Mutating a minibinder against Tol-pal system-associated acyl-CoA thioesterase

The target is the Tol-pal system-associated acyl-CoA thioesterase from Pseudomonadota.

Target sequence: MTAKAHILPLRVYYEDTDAAGVVYHANYLRFMERGRAEFLRELGHDLTALRAGSGINWAVKRLAIEYIAPGRLDDALLVVTTVEALRGASVDLRQQVKRGDTMLTDSTLTLVCMNEAGRPVRLPSDARRALGERTTADRDDVTPD

Starting binder: RVSVEEVLIEVLEEIDLRKFPGRFKVEAENDGDDGFSVYIRDPDKPDKKRFSISFRKFARRLR

A model of the two together, with the target as the first chain:
Amino acid sequence: MTAKAHILPLRVYYEDTDAAGVVYHANYLRFMERGRAEFLRELGHDLTALRAGSGINWAVKRLAIEYIAPGRLDDALLVVTTVEALRGASVDLRQQVKRGDTMLTDSTLTLVCMNEAGRPVRLPSDARRALGERTTADRDDVTPD
Amino acid sequence: RVSVEEVLIEVLEEIDLRKFPGRFKVEAENDGDDGFSVYIRDPDKPDKKRFSISFRKFARRLR
């Protein structure tokens, strides 16, 4: 079965679309970023407070996004985030943007926890614990292409 | 600040992907030497690139 997902609902506004009412390809990344921010906040990791308190930042090291179907003005979308794997300083996420049951994009990405010097650091222990509770911990979901 | 997501957003705003018909996959990664690579691929033909761009930027220290 799948790991428990975080879901951020949002609506497509004019600013998200081109003149034909189609969502800009880059805007899906912005939707996904909001989804990650709210996911981490739910886990107790307000991005601003974490950075200010410990000097820790999250950075995307790798991202792959498949564009499957277009989103349009006034669509109600769901940004779905699942944890696929944890490592010492990084977490692999899958993020999907859906309209109802229709998948618009399907993405995988790696977040790295970094200090102010730009060096990877271990995930904070409470974050690691919370993310672990959302992971399919009994296997690595690594599929060769 | 070094994030492939920020680079990818810039690339996607500059390239009109509506010119690429059908489904497609975009990948971005940091190559570790101030470089970023962005690839566009057919999801059904992962070894065949439709388009690729490579960048070189100096590393910036995170604040």
């Amino acid at each position: 079965m799948t790991a428990k997902a975080h879901i951020l609902p949002l609506r497509v506004y004019y600013e998200d679309t081109d003149a034909a009412g189609v969502v800009y390809h880059a805007n899906y990344l912005r939707f996904m970023e909001r989804g990650r921010a709210e996911f981490l906040r739910e886990l107790g990791h307000d991005l601003t407070a974490l950075r200010a308190g410990s000097g820790i930042n999250w950075a995307v090291k790798r991202l792959a996004i498949e564009y499957i179907a277009p989103g349009r003005l006034d669509d109600a979308l769901l940004v779905v985030t699942t944890v696929e794997a944890l490592r010492g300083a990084s977490v692999d996420l899958r993020q999907q943007v859906k309209r109802g049951d229709t998948m618009l994009t399907d993405s995988t990405l790696t977040l790295v926890c970094m200090n102010e010097a730009g060096r990877p650091v271990r995930l904070p222990s409470d974050a690691r614990r919370a993310l672990g509770e959302r992971t399919t911990a009994d296997r690595d979901d690594v599929t060769p292409d | 600040r070094v994030s492939v997501e920020e680079v990818l957003i810039e690339v996607l705003e500059e390239i009109d992907l509506r010119k690429f018909p059908g489904r497609f996959k975009v990948e971005a990664e940091n190559d570790g030497d101030d470089g970023f690579s962005v690839y566009i691929r057919d999801p059904d033909k992962p070894d065949k690139k439709r388009f690729s761009i490579s960048f070189r930027k100096f590393a910036r220290r995170l604040r």

All structures and outcomes here are computed predictions, and none has been confirmed by experiment.

Problem: What does E5N, in the binder's first helix, do to the starting design?

Solution: Predicted affinity is about the same, so the starting design remains the current lead. Glu5 forms a salt bridge with target Arg36 but lies near the like charge of target Glu33. Asn5 gives up the bridge and hydrogen-bonds to Glu33, so lost attraction and relieved repulsion may cancel.

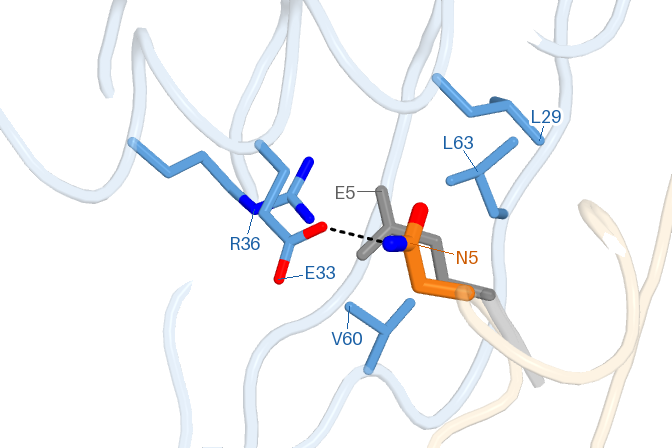
E5N, with the old side chain gray, the new one orange, and target Leu29, Glu33, Arg36, Val60 and Leu63 blue. Each close-up shows one of several predicted models, with close polar atoms joined by dashes; some don't hold up in repeat predictions, and the text doesn't count them.

Problem: How does S3D, in the loop before that helix, fare?

Solution: Predicted affinity hardly moves, and Ser3 stays. Serine only grazes target Val60, whereas aspartate rests against it and hydrogen-bonds to its backbone, to no evident benefit.

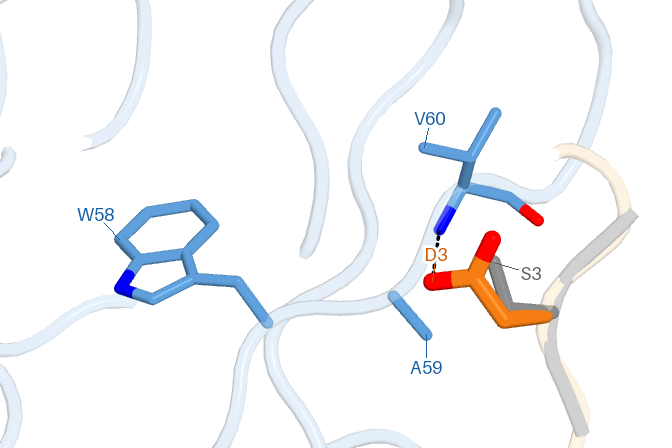
S3D beside target Trp58, Ala59 and Val60.

Problem: What follows from F24V, in the binder's first strand?

Solution: Predicted affinity increases, and this variant becomes the current lead. Valine keeps the backbone hydrogen bond to target Tyr67 but loses the ring's packing against target His25 and Tyr67. Binder Leu17 now reaches Tyr67, while binder Leu12 leaves target Leu29. A smaller side chain may let the neighboring loop settle more comfortably.

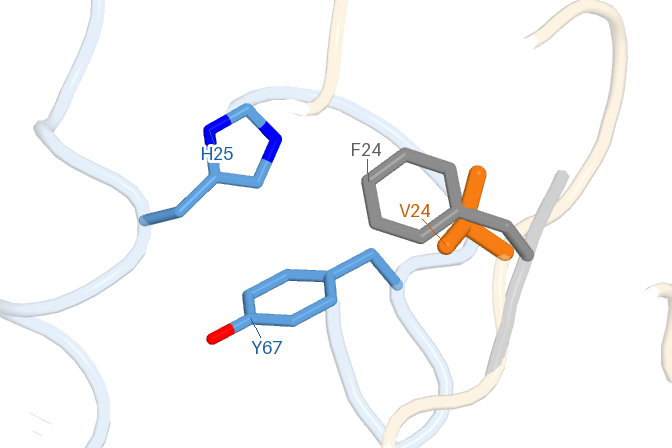
F24V with target His25 and Tyr67.

Problem: Does N30T, farther along the strand, make a difference?

Solution: Predicted affinity holds level, and the mutation is not kept. Asn30 makes a backbone hydrogen bond with target Lys61, which Thr30 merely brushes. A contact gained between binder Val4 and target Arg62 may compensate.

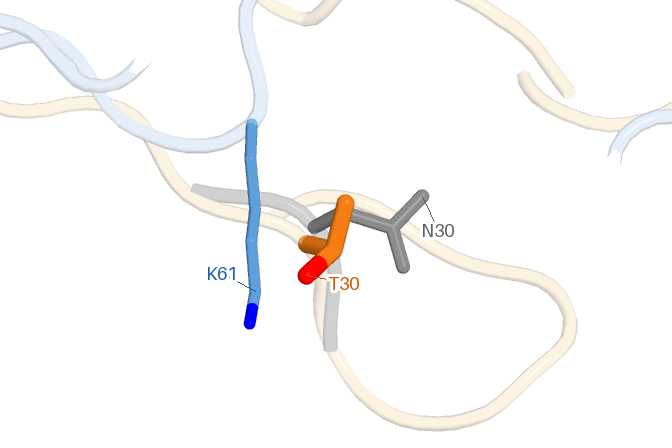
N30T next to target Lys61.

Problem: What is the effect of E27Y, in the middle of that strand?

Solution: Predicted affinity increases greatly, and E27Y joins F24V in the current lead. Both side chains lie against target Ala64, but an aromatic ring plausibly covers its methyl group better than a charged glutamate does. Elsewhere, binder Val4 gains contact with target Arg62, and binder Pro43 eases away from target Glu66.

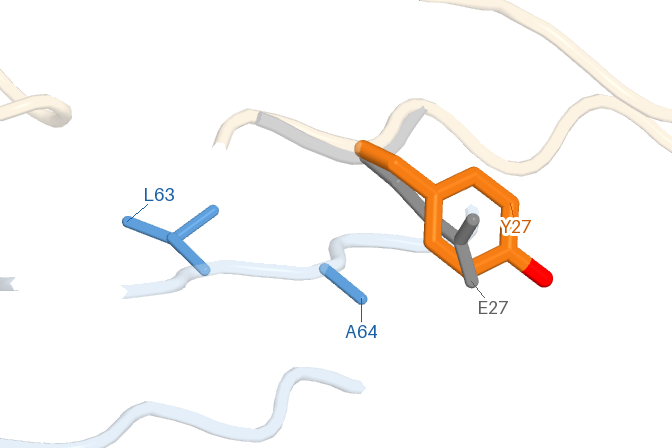
E27Y with target Leu63 and Ala64.

Problem: How does the current lead respond to R23P, in the loop before the strand?

Solution: Predicted affinity decreases sharply, so Arg23 stays. Its salt bridge with target Glu66 disappears, and proline scarcely reaches target Tyr67. The lost charge pair is a likely cause, though proline may also constrain the entry to the strand.

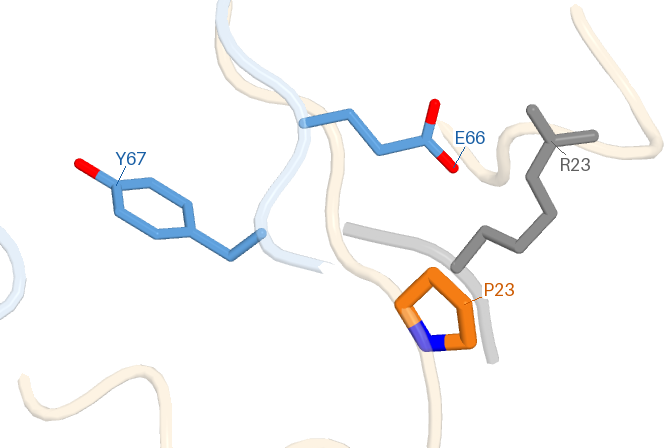
R23P near target Glu66 and Tyr67.

Problem: What happens with A28E, in the first strand?

Solution: There is a large decrease in predicted affinity, and Ala28 is retained. Alanine pairs its backbone with that of target Leu63. The variant cannot be placed reliably on the target, so its contacts are unknown; perhaps a long, charged side chain disrupts the strand pairing.

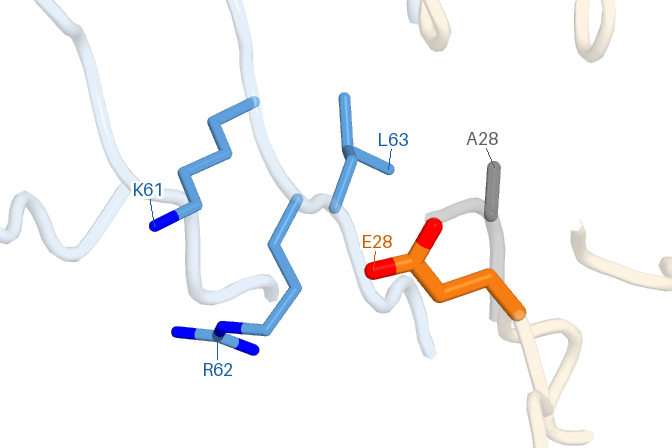
A28E with target Lys61, Arg62 and Leu63.

Problem: How does V24Y, in the same strand, compare with the current lead?

Solution: Predicted affinity decreases steeply, and Val24 stays. Tyrosine preserves the backbone bond to target Tyr67, lies against target His25 and Tyr67, and adds a hydrogen bond to His25. Since phenylalanine also trails valine, an aromatic ring seems too bulky here despite its added contacts.

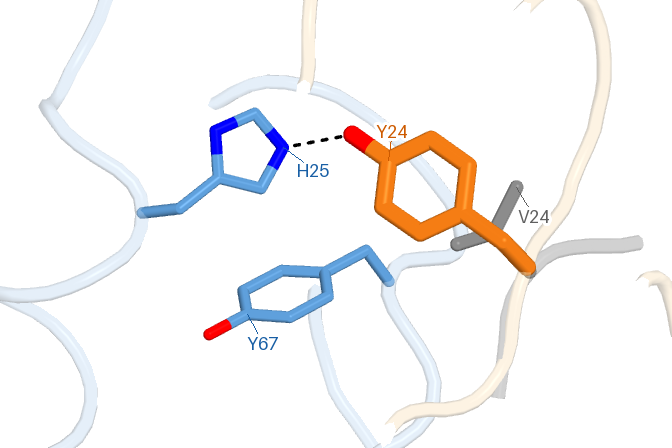
V24Y beside target His25 and Tyr67.

Problem: What does L17I do in the loop after the first helix?

Solution: Predicted affinity is essentially unchanged, and Leu17 remains. Both isomers lean on target His25 and Tyr67, suggesting that either aliphatic shape suits these rings. Binder Arg18 also settles against His25, without apparent gain.

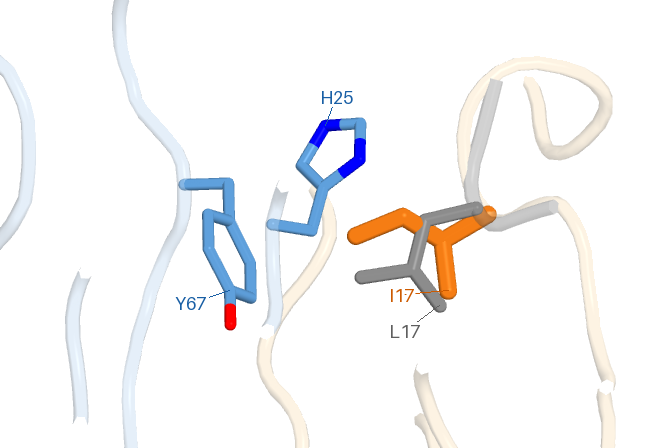
L17I with target His25 and Tyr67.

Problem: Does reversing a loop charge with R50E matter?

Solution: Predicted affinity stays much the same, so the variant is set aside. Neither residue contacts the target consistently, which probably explains the indifference.

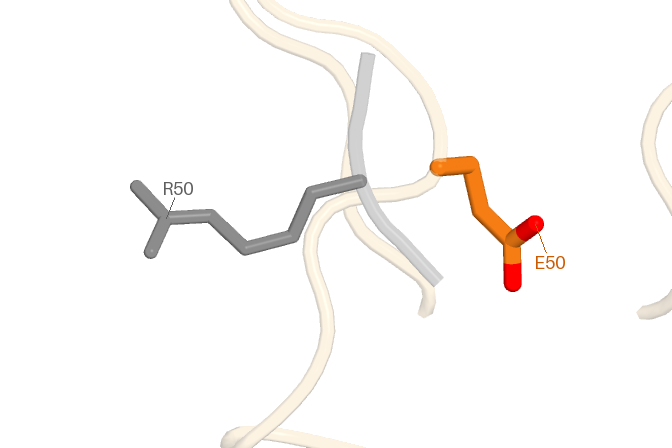
R50E, with no target residue near enough to draw.

Problem: What comes of L12Y, in the first helix?

Solution: Predicted affinity decreases markedly, and Leu12 is kept. Leucine touches target Ala26; tyrosine also reaches target His25 and Tyr67, hydrogen-bonding to the latter. Contacts shift along the helix: binder Leu8 gains target Leu63, but binder Glu5 loses it, binder Ile9 leaves target Leu29, and binder Glu13 loses its salt bridge to target Arg30. The ring may be unseating the helix.

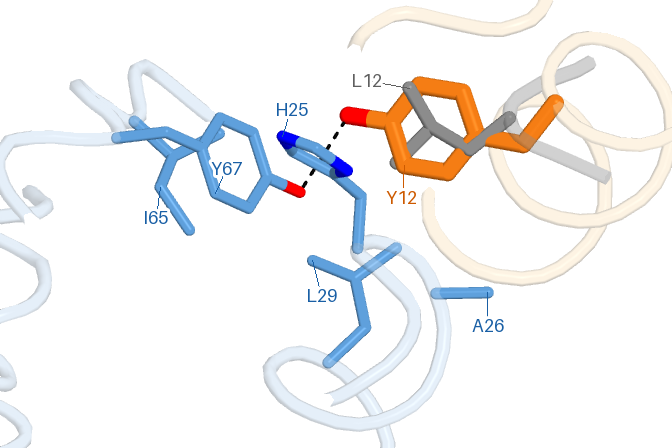
L12Y among target His25, Ala26, Leu29, Ile65 and Tyr67.

Problem: How does Y39E, in the binder's second strand, turn out?

Solution: Predicted affinity shows no clear change, and Tyr39 stays. Neither side chain has a lasting contact with the target, and the loss of binder Val4's contact with target Arg62 appears to cost little.

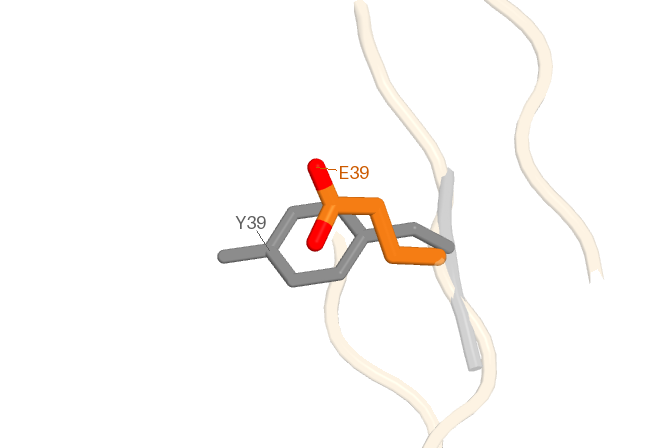
Y39E, with no target residue within drawing range.

Problem: What results from the loop mutation P43E?

Solution: Predicted affinity decreases strongly, so Pro43 remains. Both residues only skim target Glu66. Binder Glu29 replaces binder Val4 against target Arg62, and binder Asn30 gains packing with target Lys61. These contacts do not explain the drop, though repulsion from Glu66 or a looser loop might.

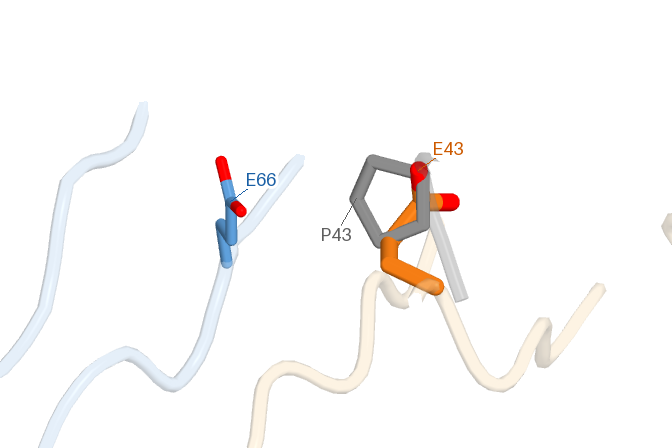
P43E near target Glu66, with the old binder overlaid on the new pose.

Problem: What does E13M do in the first helix?

Solution: Predicted affinity is about level, and the current lead stands. Methionine forfeits the salt bridge to target Arg30 and finds no stable partner, while binder Glu29 gains contact with target Arg62. This bridge seems dispensable, so its loss alone is unlikely to explain L12Y.

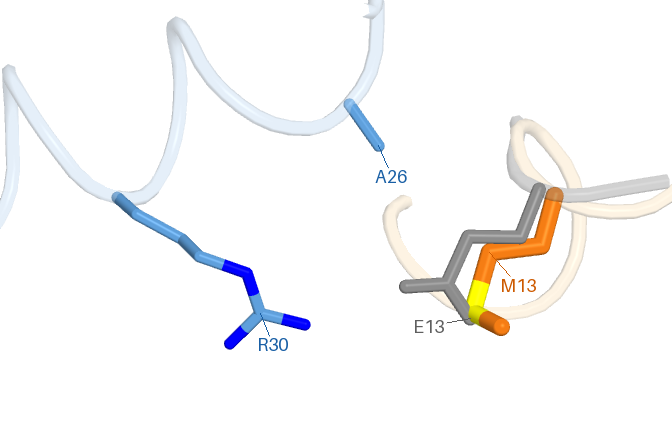
E13M with target Ala26 and Arg30.

Problem: How does V24I, in the first strand, fare?

Solution: Predicted affinity barely shifts, and Val24 is kept. Isoleucine makes the same backbone hydrogen bond to target Tyr67. The position appears to prefer beta-branched aliphatic residues, which suit strands, over aromatic ones.

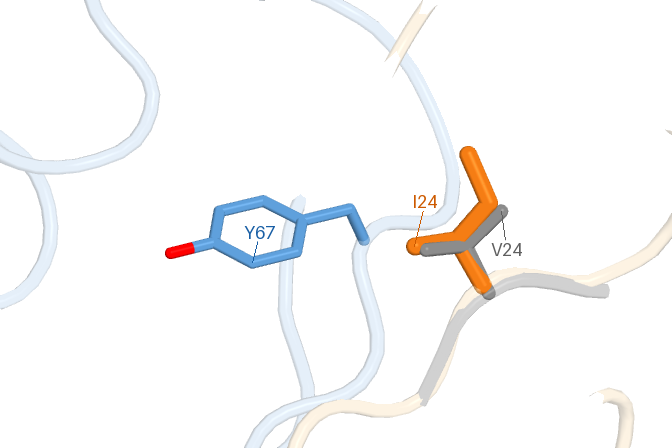
V24I beside target Tyr67.

Problem: What is the effect of L17Y, in the loop following the helix?

Solution: A large decrease in predicted affinity leaves Leu17 in place. Tyrosine holds on to target His25 but loses target Tyr67, while binder Glu13 and Arg23 gain contacts with target Ala26 and Ile68, respectively. It probably cannot nestle against both rings as leucine and isoleucine do.

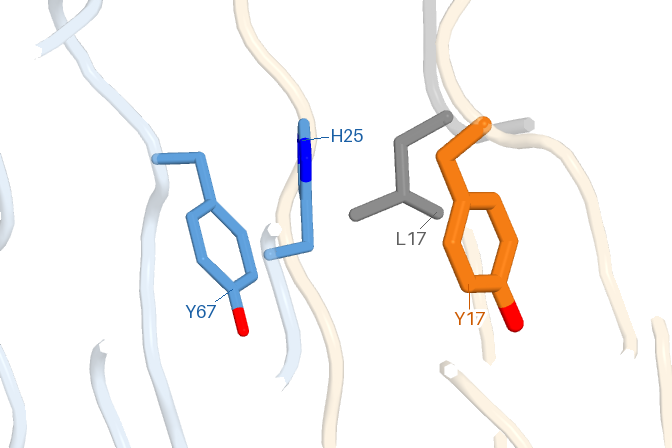
L17Y with target His25 and Tyr67.

Problem: What happens with R18F, in the same loop?

Solution: Predicted affinity decreases substantially, and Arg18 stays. Arginine lightly touches target Asp18 and His25, whereas phenylalanine presses against both and against target Val22. The added packing does not account for the result, though covering a charged aspartate with a nonpolar ring could be costly.

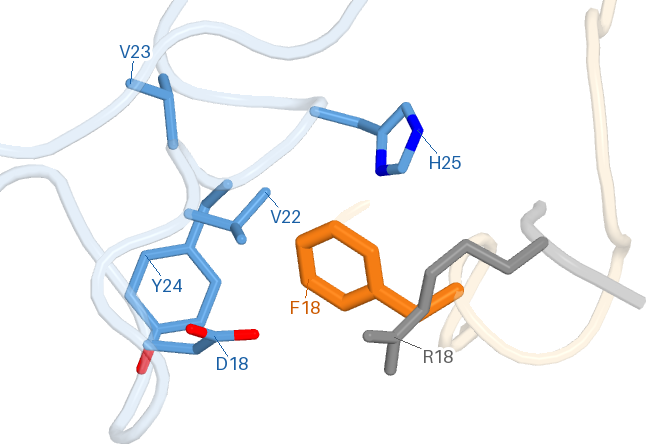
R18F near target Asp18, Val22, Val23, Tyr24 and His25.

Problem: What follows from V4D, at the start of the first helix?

Solution: Predicted affinity decreases greatly, so Val4 is retained. Valine makes a backbone hydrogen bond with target Val60 and fits against target Val60, Lys61 and Arg62. Aspartate loses all of this and just grazes target Ala59, as other helix contacts rearrange. A charge seems poorly suited to this snug site.

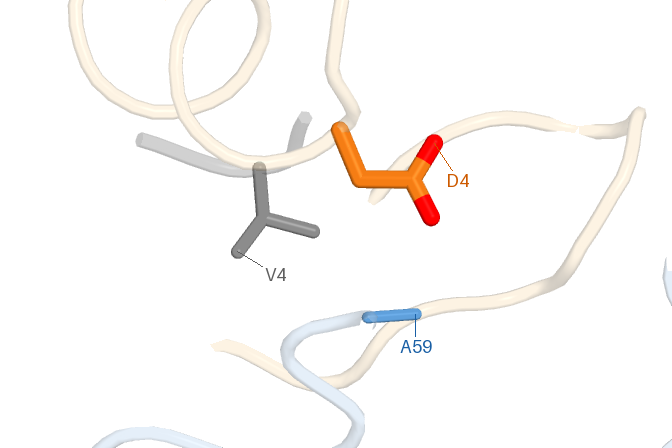
V4D near target Ala59, with the old binder overlaid on the new pose.

Problem: How does E5Q, in the first helix, compare with the current lead?

Solution: Predicted affinity is practically the same, and Glu5 stays. Glutamate's salt bridge to target Arg36 and packing with target Val60 and Leu63 give way to hydrogen bonds with target Glu33, Arg36 and the backbone of Leu29, along with packing against Leu29. As with E5N, a neutral polar residue seems to serve equally well.

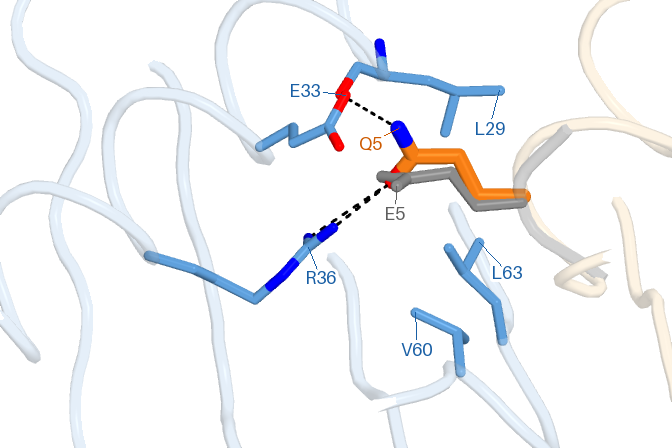
E5Q with target Leu29, Glu33, Arg36, Val60 and Leu63.

The best design overall is F24V+E27Y, with a confidently modelled interface and a large increase in predicted affinity over the start.

Final binder: RVSVEEVLIEVLEEIDLRKFPGRVKVYAENDGDDGFSVYIRDPDKPDKKRFSISFRKFARRLR

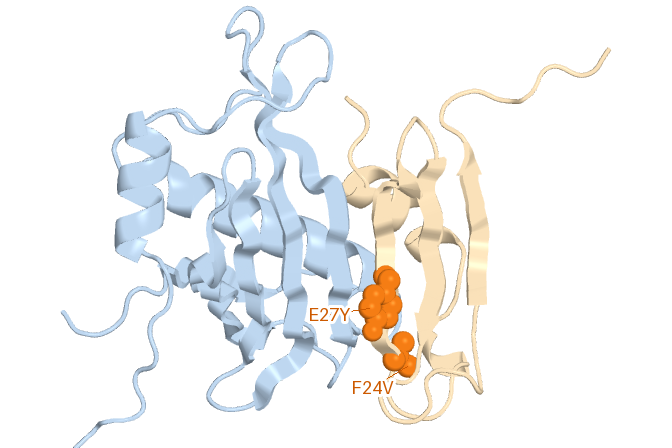
The final complex, with the target pale blue, the binder pale orange, and the side chains changed by F24V+E27Y as orange spheres.

The predictions favor a binder whose first strand pairs with the target's, through backbone hydrogen bonds from binder Val24, Val26, Ala28 and Asn30 to target Tyr67, Ile65, Leu63 and Lys61, although the last bond seems expendable. Along this part of the binder they favor valine or isoleucine at 24, tyrosine at 27 over target Ala64, alanine rather than glutamate at 28, and arginine at 23 to meet target Glu66.

The binder's helix and following loop supply aliphatic packing: Val4 against target Val60, Leu8 and Ile9 against target Leu29, Leu12 against target Ala26, and leucine or isoleucine at 17 against target His25 and Tyr67. Binder positions 3, 5, 13, 30, 39 and 50 tolerate the substitutions tried. The predictions disfavor aromatic rings at binder positions 12, 17, 18 and 24, all near target His25, even when they add contacts, as well as acidic residues at 4, 28 and 43 and proline at 23.